Student: The target is the sensory rhodopsin transducer from Bacillota.

Target sequence: MQETTYSRWLISDMYYPSESIEGPIKSHEAICVLNTNDQDAGLTITLYFEDREPMQLAPQRCPARRNVHIRMDEARTADGSGVPMDTPYAAVVESTQPVAVQYSRADARQRALGIMTTIAQPMG

Starting binder: HLLSLEELLAIVFRSFLRSVGEILESAPDYTPEELAFRMADKLKRFRSQAKIVVRIHEDQEREARAAQ

Backbone model:
């Protein structure tokens, strides 16, 4: 039996391009969290890279019975560092409540817009 | 419930195959240059993602030992 909500999630293929061609949509990514519980979910998001130390974002929250979209172009560590552009990375999302996690990306480096949405992979 | 390295690598491989399939399904909407760019870009990220999950696995093992 496979559960659809978990406390720990992996997003393995993340990438924030610095370039966007001229147009109404710019390249961006979002982590989307759905909290169906009656309690707020505290979220700890750690980014992993090939050859630099992991980066933990400032604490995030998803209120009870709500969803949130965490834009990676707006996300910061507690000391103000942003997600590096043009750098492959992965995210581990940990939650104080069981939640559902999705990832979306709009890649505007070409005239044909690249859109991808995927459910994150549960980590146990 | 920590995932093994093999399970993490399987996640990366399945994600790669799905992405390749999606790019190919959308191929009629792309010029040859656009298609080649998307494929090359995904291949480059796939190599990096395999290495990244090794880092996640190593971090999980360190954390588990520190909790003992």
């Amino acid at each position: 039996m496979q559960e659809t909500t978990y406390s720990r999630w992996l997003i393995s293929d993340m990438y924030y391009p610095s370039e966007s061609i001229e147009g109404p949509i710019k390249s961006h990514e979002a982590i989307c969290v759905l909290n169906t519980n009656d309690q707020d979910a505290g979220l700890t998001i750690t980014l992993y890279f090939e050859d630099r130390e992991p980066m933990q974002l400032a604490p995030q929250r998803c209120p009870a019975r709500r969803n949130v979209h965490i834009r990676m172009d707006e996300a910061r560590t507690a000391d103000g560092s942003g997600v590096p552009m043009d750098t492959p990375y992965a995210a581990v999302v940990e939650s104080t409540q069981p939640v559902a996690v999705q990832y979306s990306r709009a890649d505007a480096r070409q005239r044909a817009l690249g859109i991808m949405t995927t459910i994150a992979q549960p980590m146990g | 419930h920590l995932l093994s390295l093999e399970e993490l690598l399987a996640i990366v491989f399945r994600s790669f195959l799905r992405s390749v399939g999606e790019i190919l399904e959308s191929a009629p909407d792309y010029t040859p240059e656009e298609l080649a760019f998307r494929m090359a870009d995904k291949l480059k990220r796939f190599r990096s993602q395999a290495k990244i999950v090794v880092r996640i696995h190593e971090d999980q093992e360190r954390e588990a030992r520190a909790a003992q």

All structures and binding changes here are computed predictions, not measurements.

The first trial is E63I on the binder. Is it affinity-enhancing, affinity-reducing or neutral?

Tutor: Neutral, by prediction. Neither glutamate nor isoleucine makes a lasting target contact from this spot in helix 2. The starting binder remains the parent sequence, on which the next trial builds.

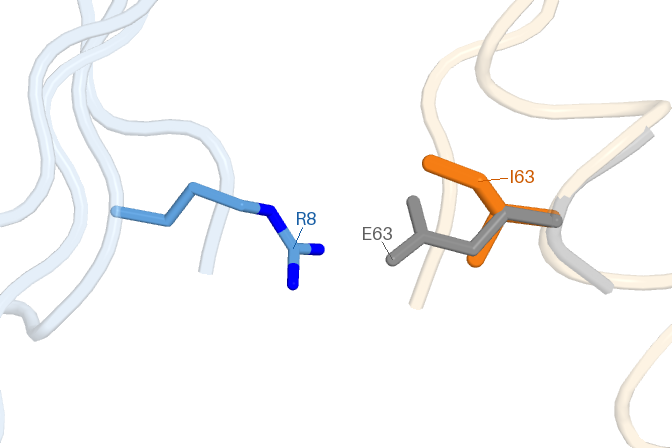
E63I is shown near target R8, with the old side chain gray, the new one orange and target residues blue. These views use one predicted model apiece and draw its polar contacts as dashes; the discussion ignores those that don't recur across predictions.

Student: Gain, loss or no change from S48E?

Tutor: A large predicted loss. This helix 2 serine hydrogen-bonds to target E50 and rests against target P88, whereas the variant has no reliable modelled placement. Glutamate probably crowds the site and repels E50.

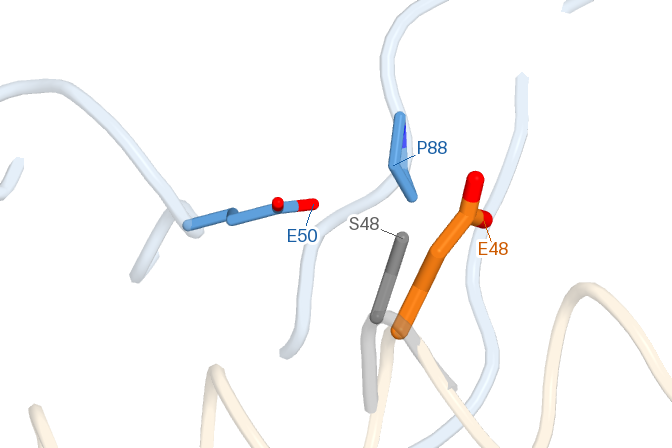
S48E is shown with target E50 and P88.

Student: Does R38W with E61V damage the interface?

Tutor: No, predicted binding holds. In helix 2, tryptophan keeps arginine's hydrogen bond to the target A112 backbone and trades the one to target Q110 for packing against target D107, Q110 and G114, perhaps an even exchange. Binder position 61 has no stable contact either way. Neither substitution is kept.

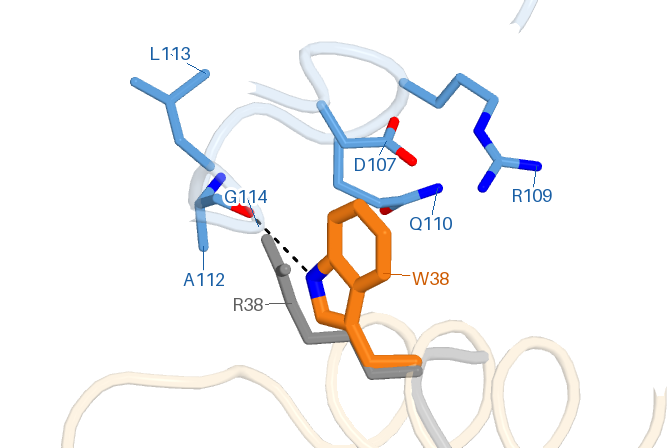
R38W is shown with target residues including D107, Q110, A112 and G114.

Student: How would you classify R18N with E34P?

Tutor: Strongly affinity-reducing, as modelled. In helix 1, position 18 loses its hydrogen bond to target T118. In helix 2, proline gives up the salt bridge to target R111 and most of the packing against target Q110. Binder Y30 also leaves target A112. Proline may distort this region, but the two effects cannot be separated.

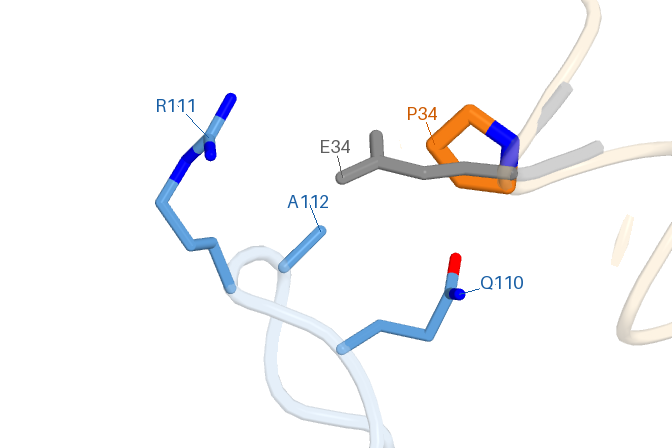
E34P is shown with target Q110, R111 and A112.

Student: Is L8E a gain, a loss or no change?

Tutor: A large computed loss, with no dependable bound arrangement. This helix 1 leucine only grazes target L10 and M123, so its contacts explain little. A charge may be costly in these nonpolar surroundings, or may disturb the binder's own fold.

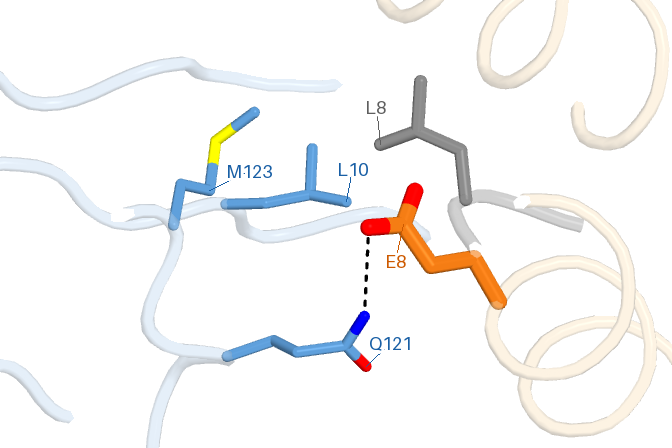
L8E is shown with target L10, Q121 and M123.

Student: Can you tell me whether L8K with D59E harms binding?

Tutor: Yes, binding is expected to suffer. Lysine now lies against target M123, and glutamate in helix 2 keeps aspartate's hydrogen bond and packing with target Y48. These contacts don't explain the decline, though once again a charge replaces binder L8.

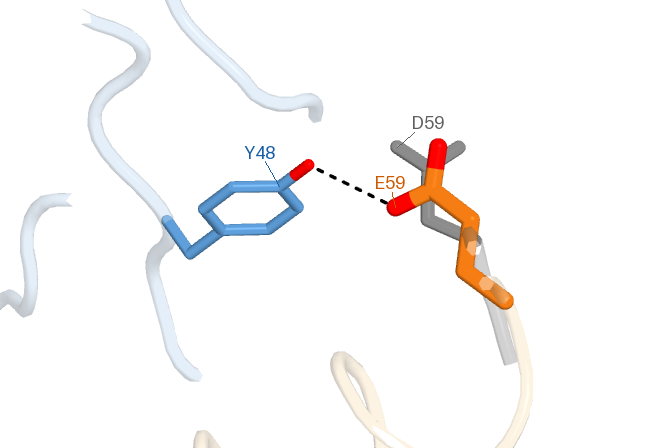
D59E is shown with target Y48.

Student: Does R18P enhance affinity, reduce it or leave it alone?

Tutor: It reduces predicted affinity. The hydrogen bond to target T118 disappears and nothing replaces it. Proline also lacks the backbone hydrogen that a helix relies on, so the cost may lie in disrupting helix 1.

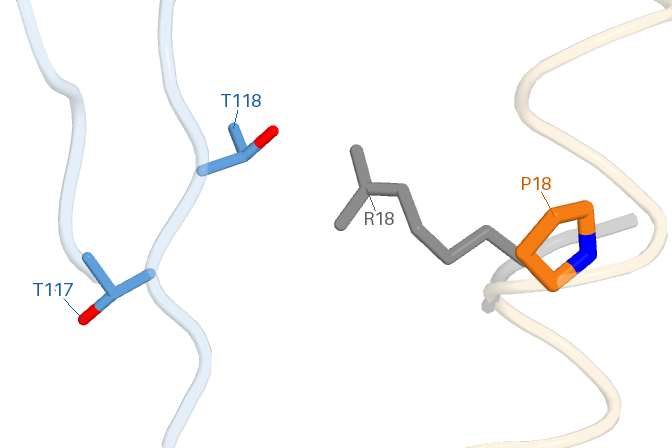
R18P is shown with target T117 and T118.

Student: Gain, loss or no change from F37I with R55F?

Tutor: A large modelled loss. In helix 2 of the parent sequence, F37 lies against target R109 and Q110, and R55 hydrogen-bonds to the target E50 backbone. The variant cannot be placed with confidence. Isoleucine lacks the flat ring and phenylalanine's side chain cannot donate that bond, so either could be responsible.

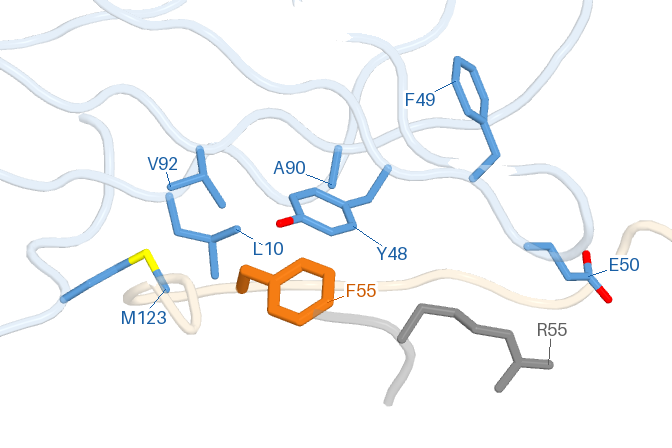
R55F is laid onto the parent sequence's pose, near target residues including Y48, F49 and E50.

Student: Do R18D, E22Q, Q60M and E63R together damage the interface?

Tutor: No, they are predicted to benefit binding. In helix 1, D18 gives up the hydrogen bond to target T118, while position 22 goes from brushing target M116 to bonding with the target T117 backbone. In helix 2, M60 settles against target R8 and M123, which glutamine only skimmed. Position 63 gains a salt bridge to target E94, despite the like charge of target R8 nearby.

Binder S15 also gains a hydrogen bond to target S12, and binder E34 and R38 bond to the backbones of target A112 and D107, respectively. No single substitution can take the credit, and all four enter the parent sequence.

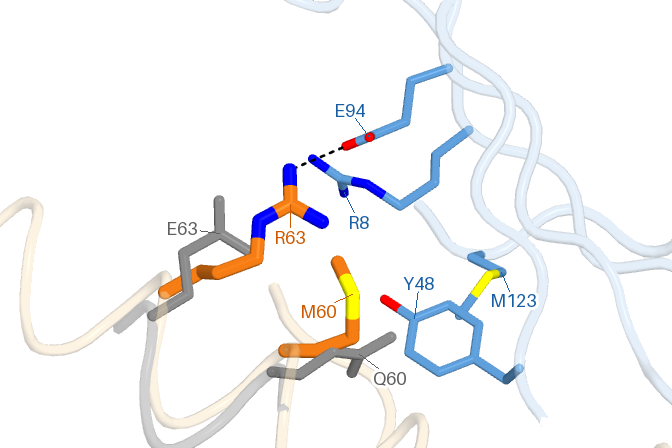
Q60M and E63R are shown with target R8, Y48, E94 and M123.

Student: Which class does Q49S fall into?

Tutor: Affinity-enhancing, by prediction. Glutamine in helix 2 leans on target D13, whereas serine hydrogen-bonds to the target S12 backbone. The short side chain may fit more easily against this loop. Binder R45 gains packing with target D13, although the binder loses the S15 bond to target S12 and the K51 salt bridge to target E50. Q49S is carried forward.

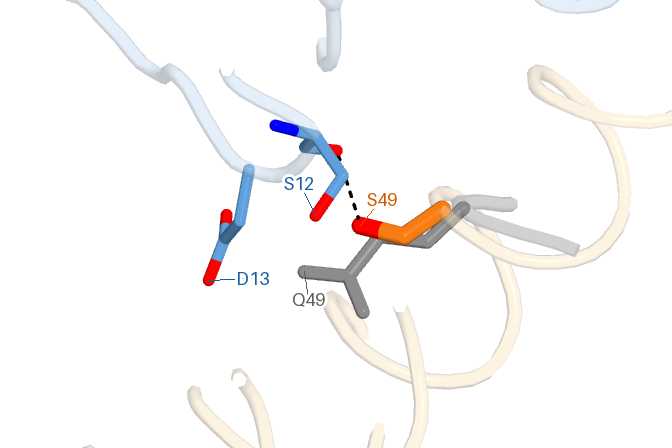
Q49S is shown with target S12 and D13.

Student: Is S15T with S26Q a gain, a loss or no change?

Tutor: A computed gain. Both sit in helix 1. Threonine hydrogen-bonds to target S12, which serine now hardly reaches. Position 26, previously unengaged, lies against target I115 and bonds to its backbone, plausibly because glutamine is long enough to reach that strand. Binder Q22 loses packing with target M116, and binder R63 its salt bridge to target E94. Both substitutions join the parent sequence, their separate shares unknown.

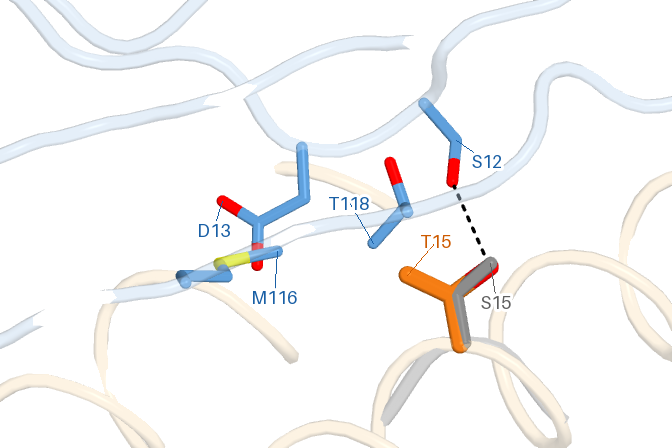
S15T is shown with target S12, D13, M116 and T118.

Student: Would D29Y with I56F hurt the interface?

Tutor: Yes, modelled binding suffers. Position 29 in helix 1 only skims target A112 either way. In helix 2, phenylalanine keeps isoleucine's contacts with target Y48 and V92 and adds target M123, but binder Q26 loses its packing with target I115. The added bulk may shift the binder.

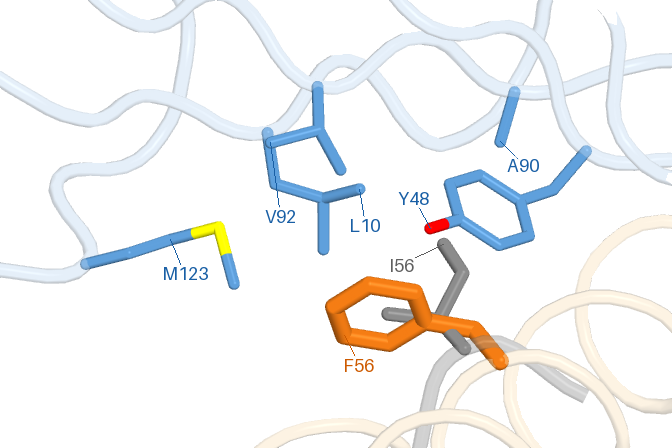
I56F is shown with target residues including Y48, V92 and M123.

Student: How do you classify D41E with D59W?

Tutor: Affinity-reducing, in the prediction. Both are in helix 2. E41 keeps the salt bridge to target R109 and no longer sits near the like charge of target D107. W59 lies against target Y48 and P54 but loses the hydrogen bond to Y48, while binder R38 trades packing with target Q110 for G114. The lost bond may matter, but neither substitution is tested alone.

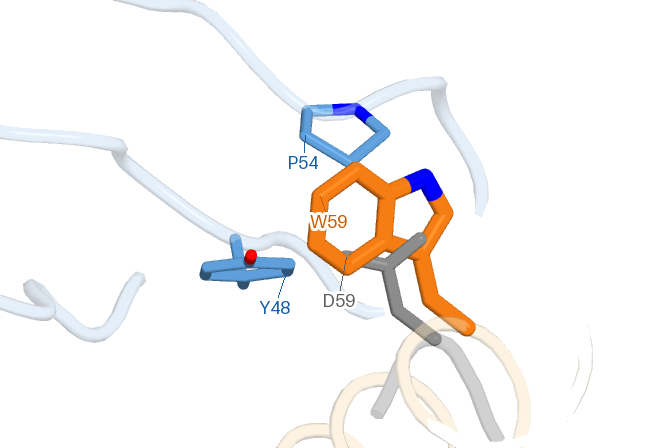
D59W is shown with target Y48 and P54.

Student: Gain, loss or no change from E61V alone?

Tutor: No change is predicted. Neither residue engages the target steadily from this helix 2 position, and the parent sequence stays as it is.

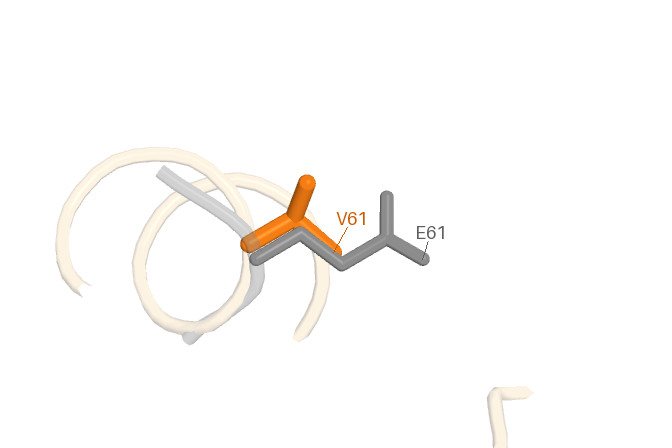
E61V is shown with no target residue close enough to draw.

Student: Does F37L damage the interface?

Tutor: Yes, binding is expected to weaken. Phenylalanine in helix 2 covers target R109 and Q110, while leucine just grazes Q110. Nearby, binder E34 and R38 lose their respective bonds to the target A112 and D107 backbones, though R38 gains one to Q110. The broad ring probably helps seat this stretch against the target loop.

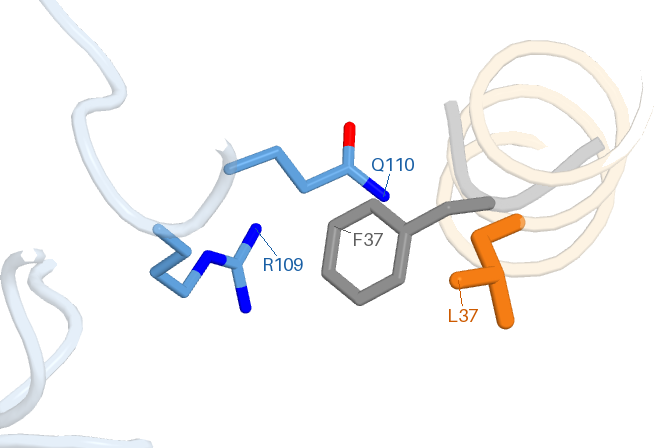
F37L is shown with target R109 and Q110.

Student: Is K42Q enhancing, reducing or neutral?

Tutor: Neutral, as computed. The salt bridge from helix 2 to target D13 becomes a hydrogen bond, and a positive charge near target R105 goes away. These effects may cancel. The parent sequence keeps lysine.

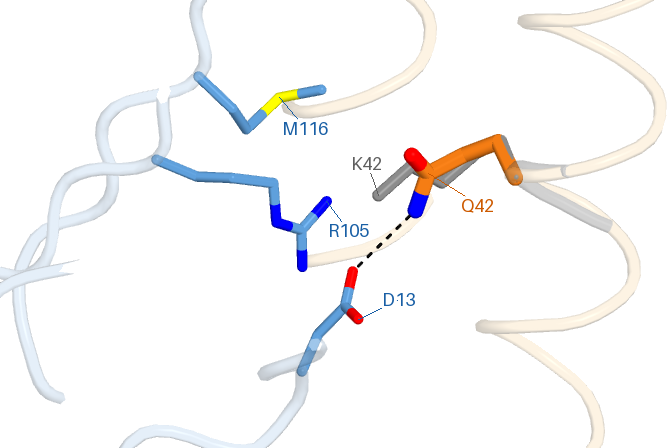
K42Q is shown with target D13, R105 and M116.

Student: Do D18F and E34K bring a gain, a loss or no change?

Tutor: A large predicted loss. Phenylalanine in helix 1 meets target T118 more fully than aspartate does. Lysine in helix 2 still touches target Q110 but loses the bond to the target A112 backbone, and binder R38 loses its hydrogen bond, packing and salt bridge with target D107. Reversing the charge beside an arginine-bearing loop is a plausible cause, though D18F may contribute.

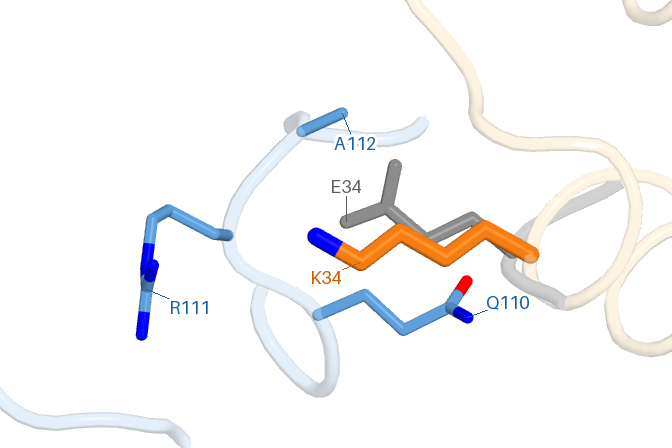
E34K is shown with target Q110, R111 and A112.

Student: Can you tell me whether R45N harms binding?

Tutor: No, modelled binding holds. Arginine in helix 2 rests on target Y15, while asparagine only brushes target D13, Y15 and R105. Binder R63 regains its salt bridge to target E94, which may compensate. The substitution is not kept.

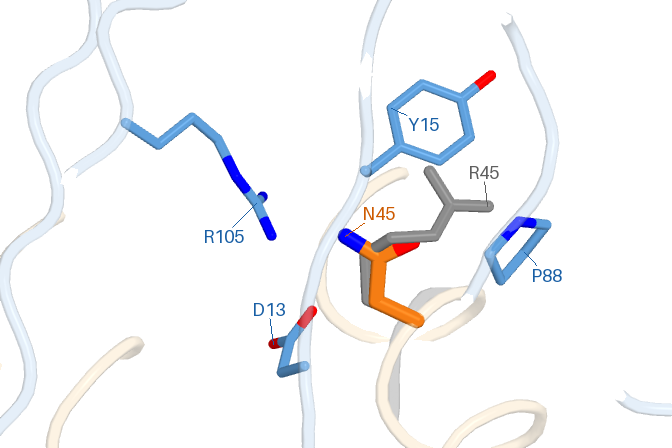
R45N is shown with target D13, Y15, P88 and R105.

Student: Which design comes out best overall?

Tutor: The one carrying S15T, R18D, E22Q, S26Q, Q49S, Q60M and E63R. It is predicted to bind far better than the start, with a confidently modelled interface.

Final binder: HLLSLEELLAIVFRTFLDSVGQILEQAPDYTPEELAFRMADKLKRFRSSAKIVVRIHEDMERRARAAQ

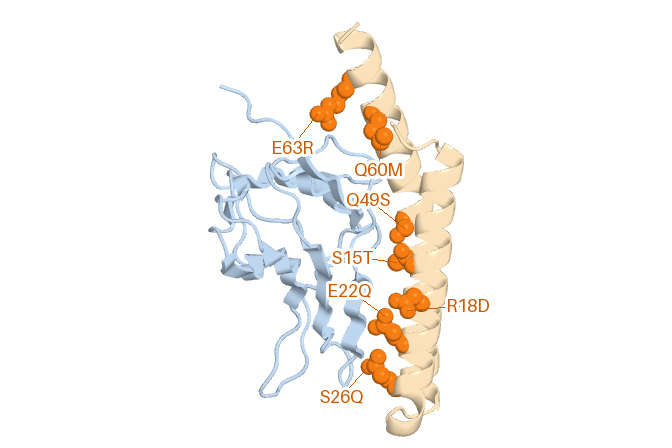
The final complex is shown with the target pale blue, the binder pale orange and side chains that differ from the start as orange spheres.

Student: What does this target want from a binder?

Tutor: The predictions favor uncharged polar side chains that hydrogen-bond to the target, often to its backbone. Binder T15 and S49 meet target S12, and binder Q22 and Q26 reach target T117 and I115. Of these, only Q49S is tested alone.

Along helix 2, they favor an acidic E34 and an aromatic F37 against the target's R109 to A112 loop, a small S48 beside target E50, and R55 bonding to that residue's backbone. Binder D41 pairs with target R109. Aliphatic I52 and I56 and hydrogen-bonding D59 on the binder gather around target Y48, and binder M60 meets target M123, although I52 is never varied and the others change only in combinations.

Binder positions 38, 42, 45, 61 and 63 tolerate the substitutions tried. The predictions argue against a charge at 8, proline at 18, glutamate at 48 and an aliphatic residue at 37. Less directly, they disfavor proline or lysine at 34 and large aromatics at 55, 56 and 59, even where a ring adds contact.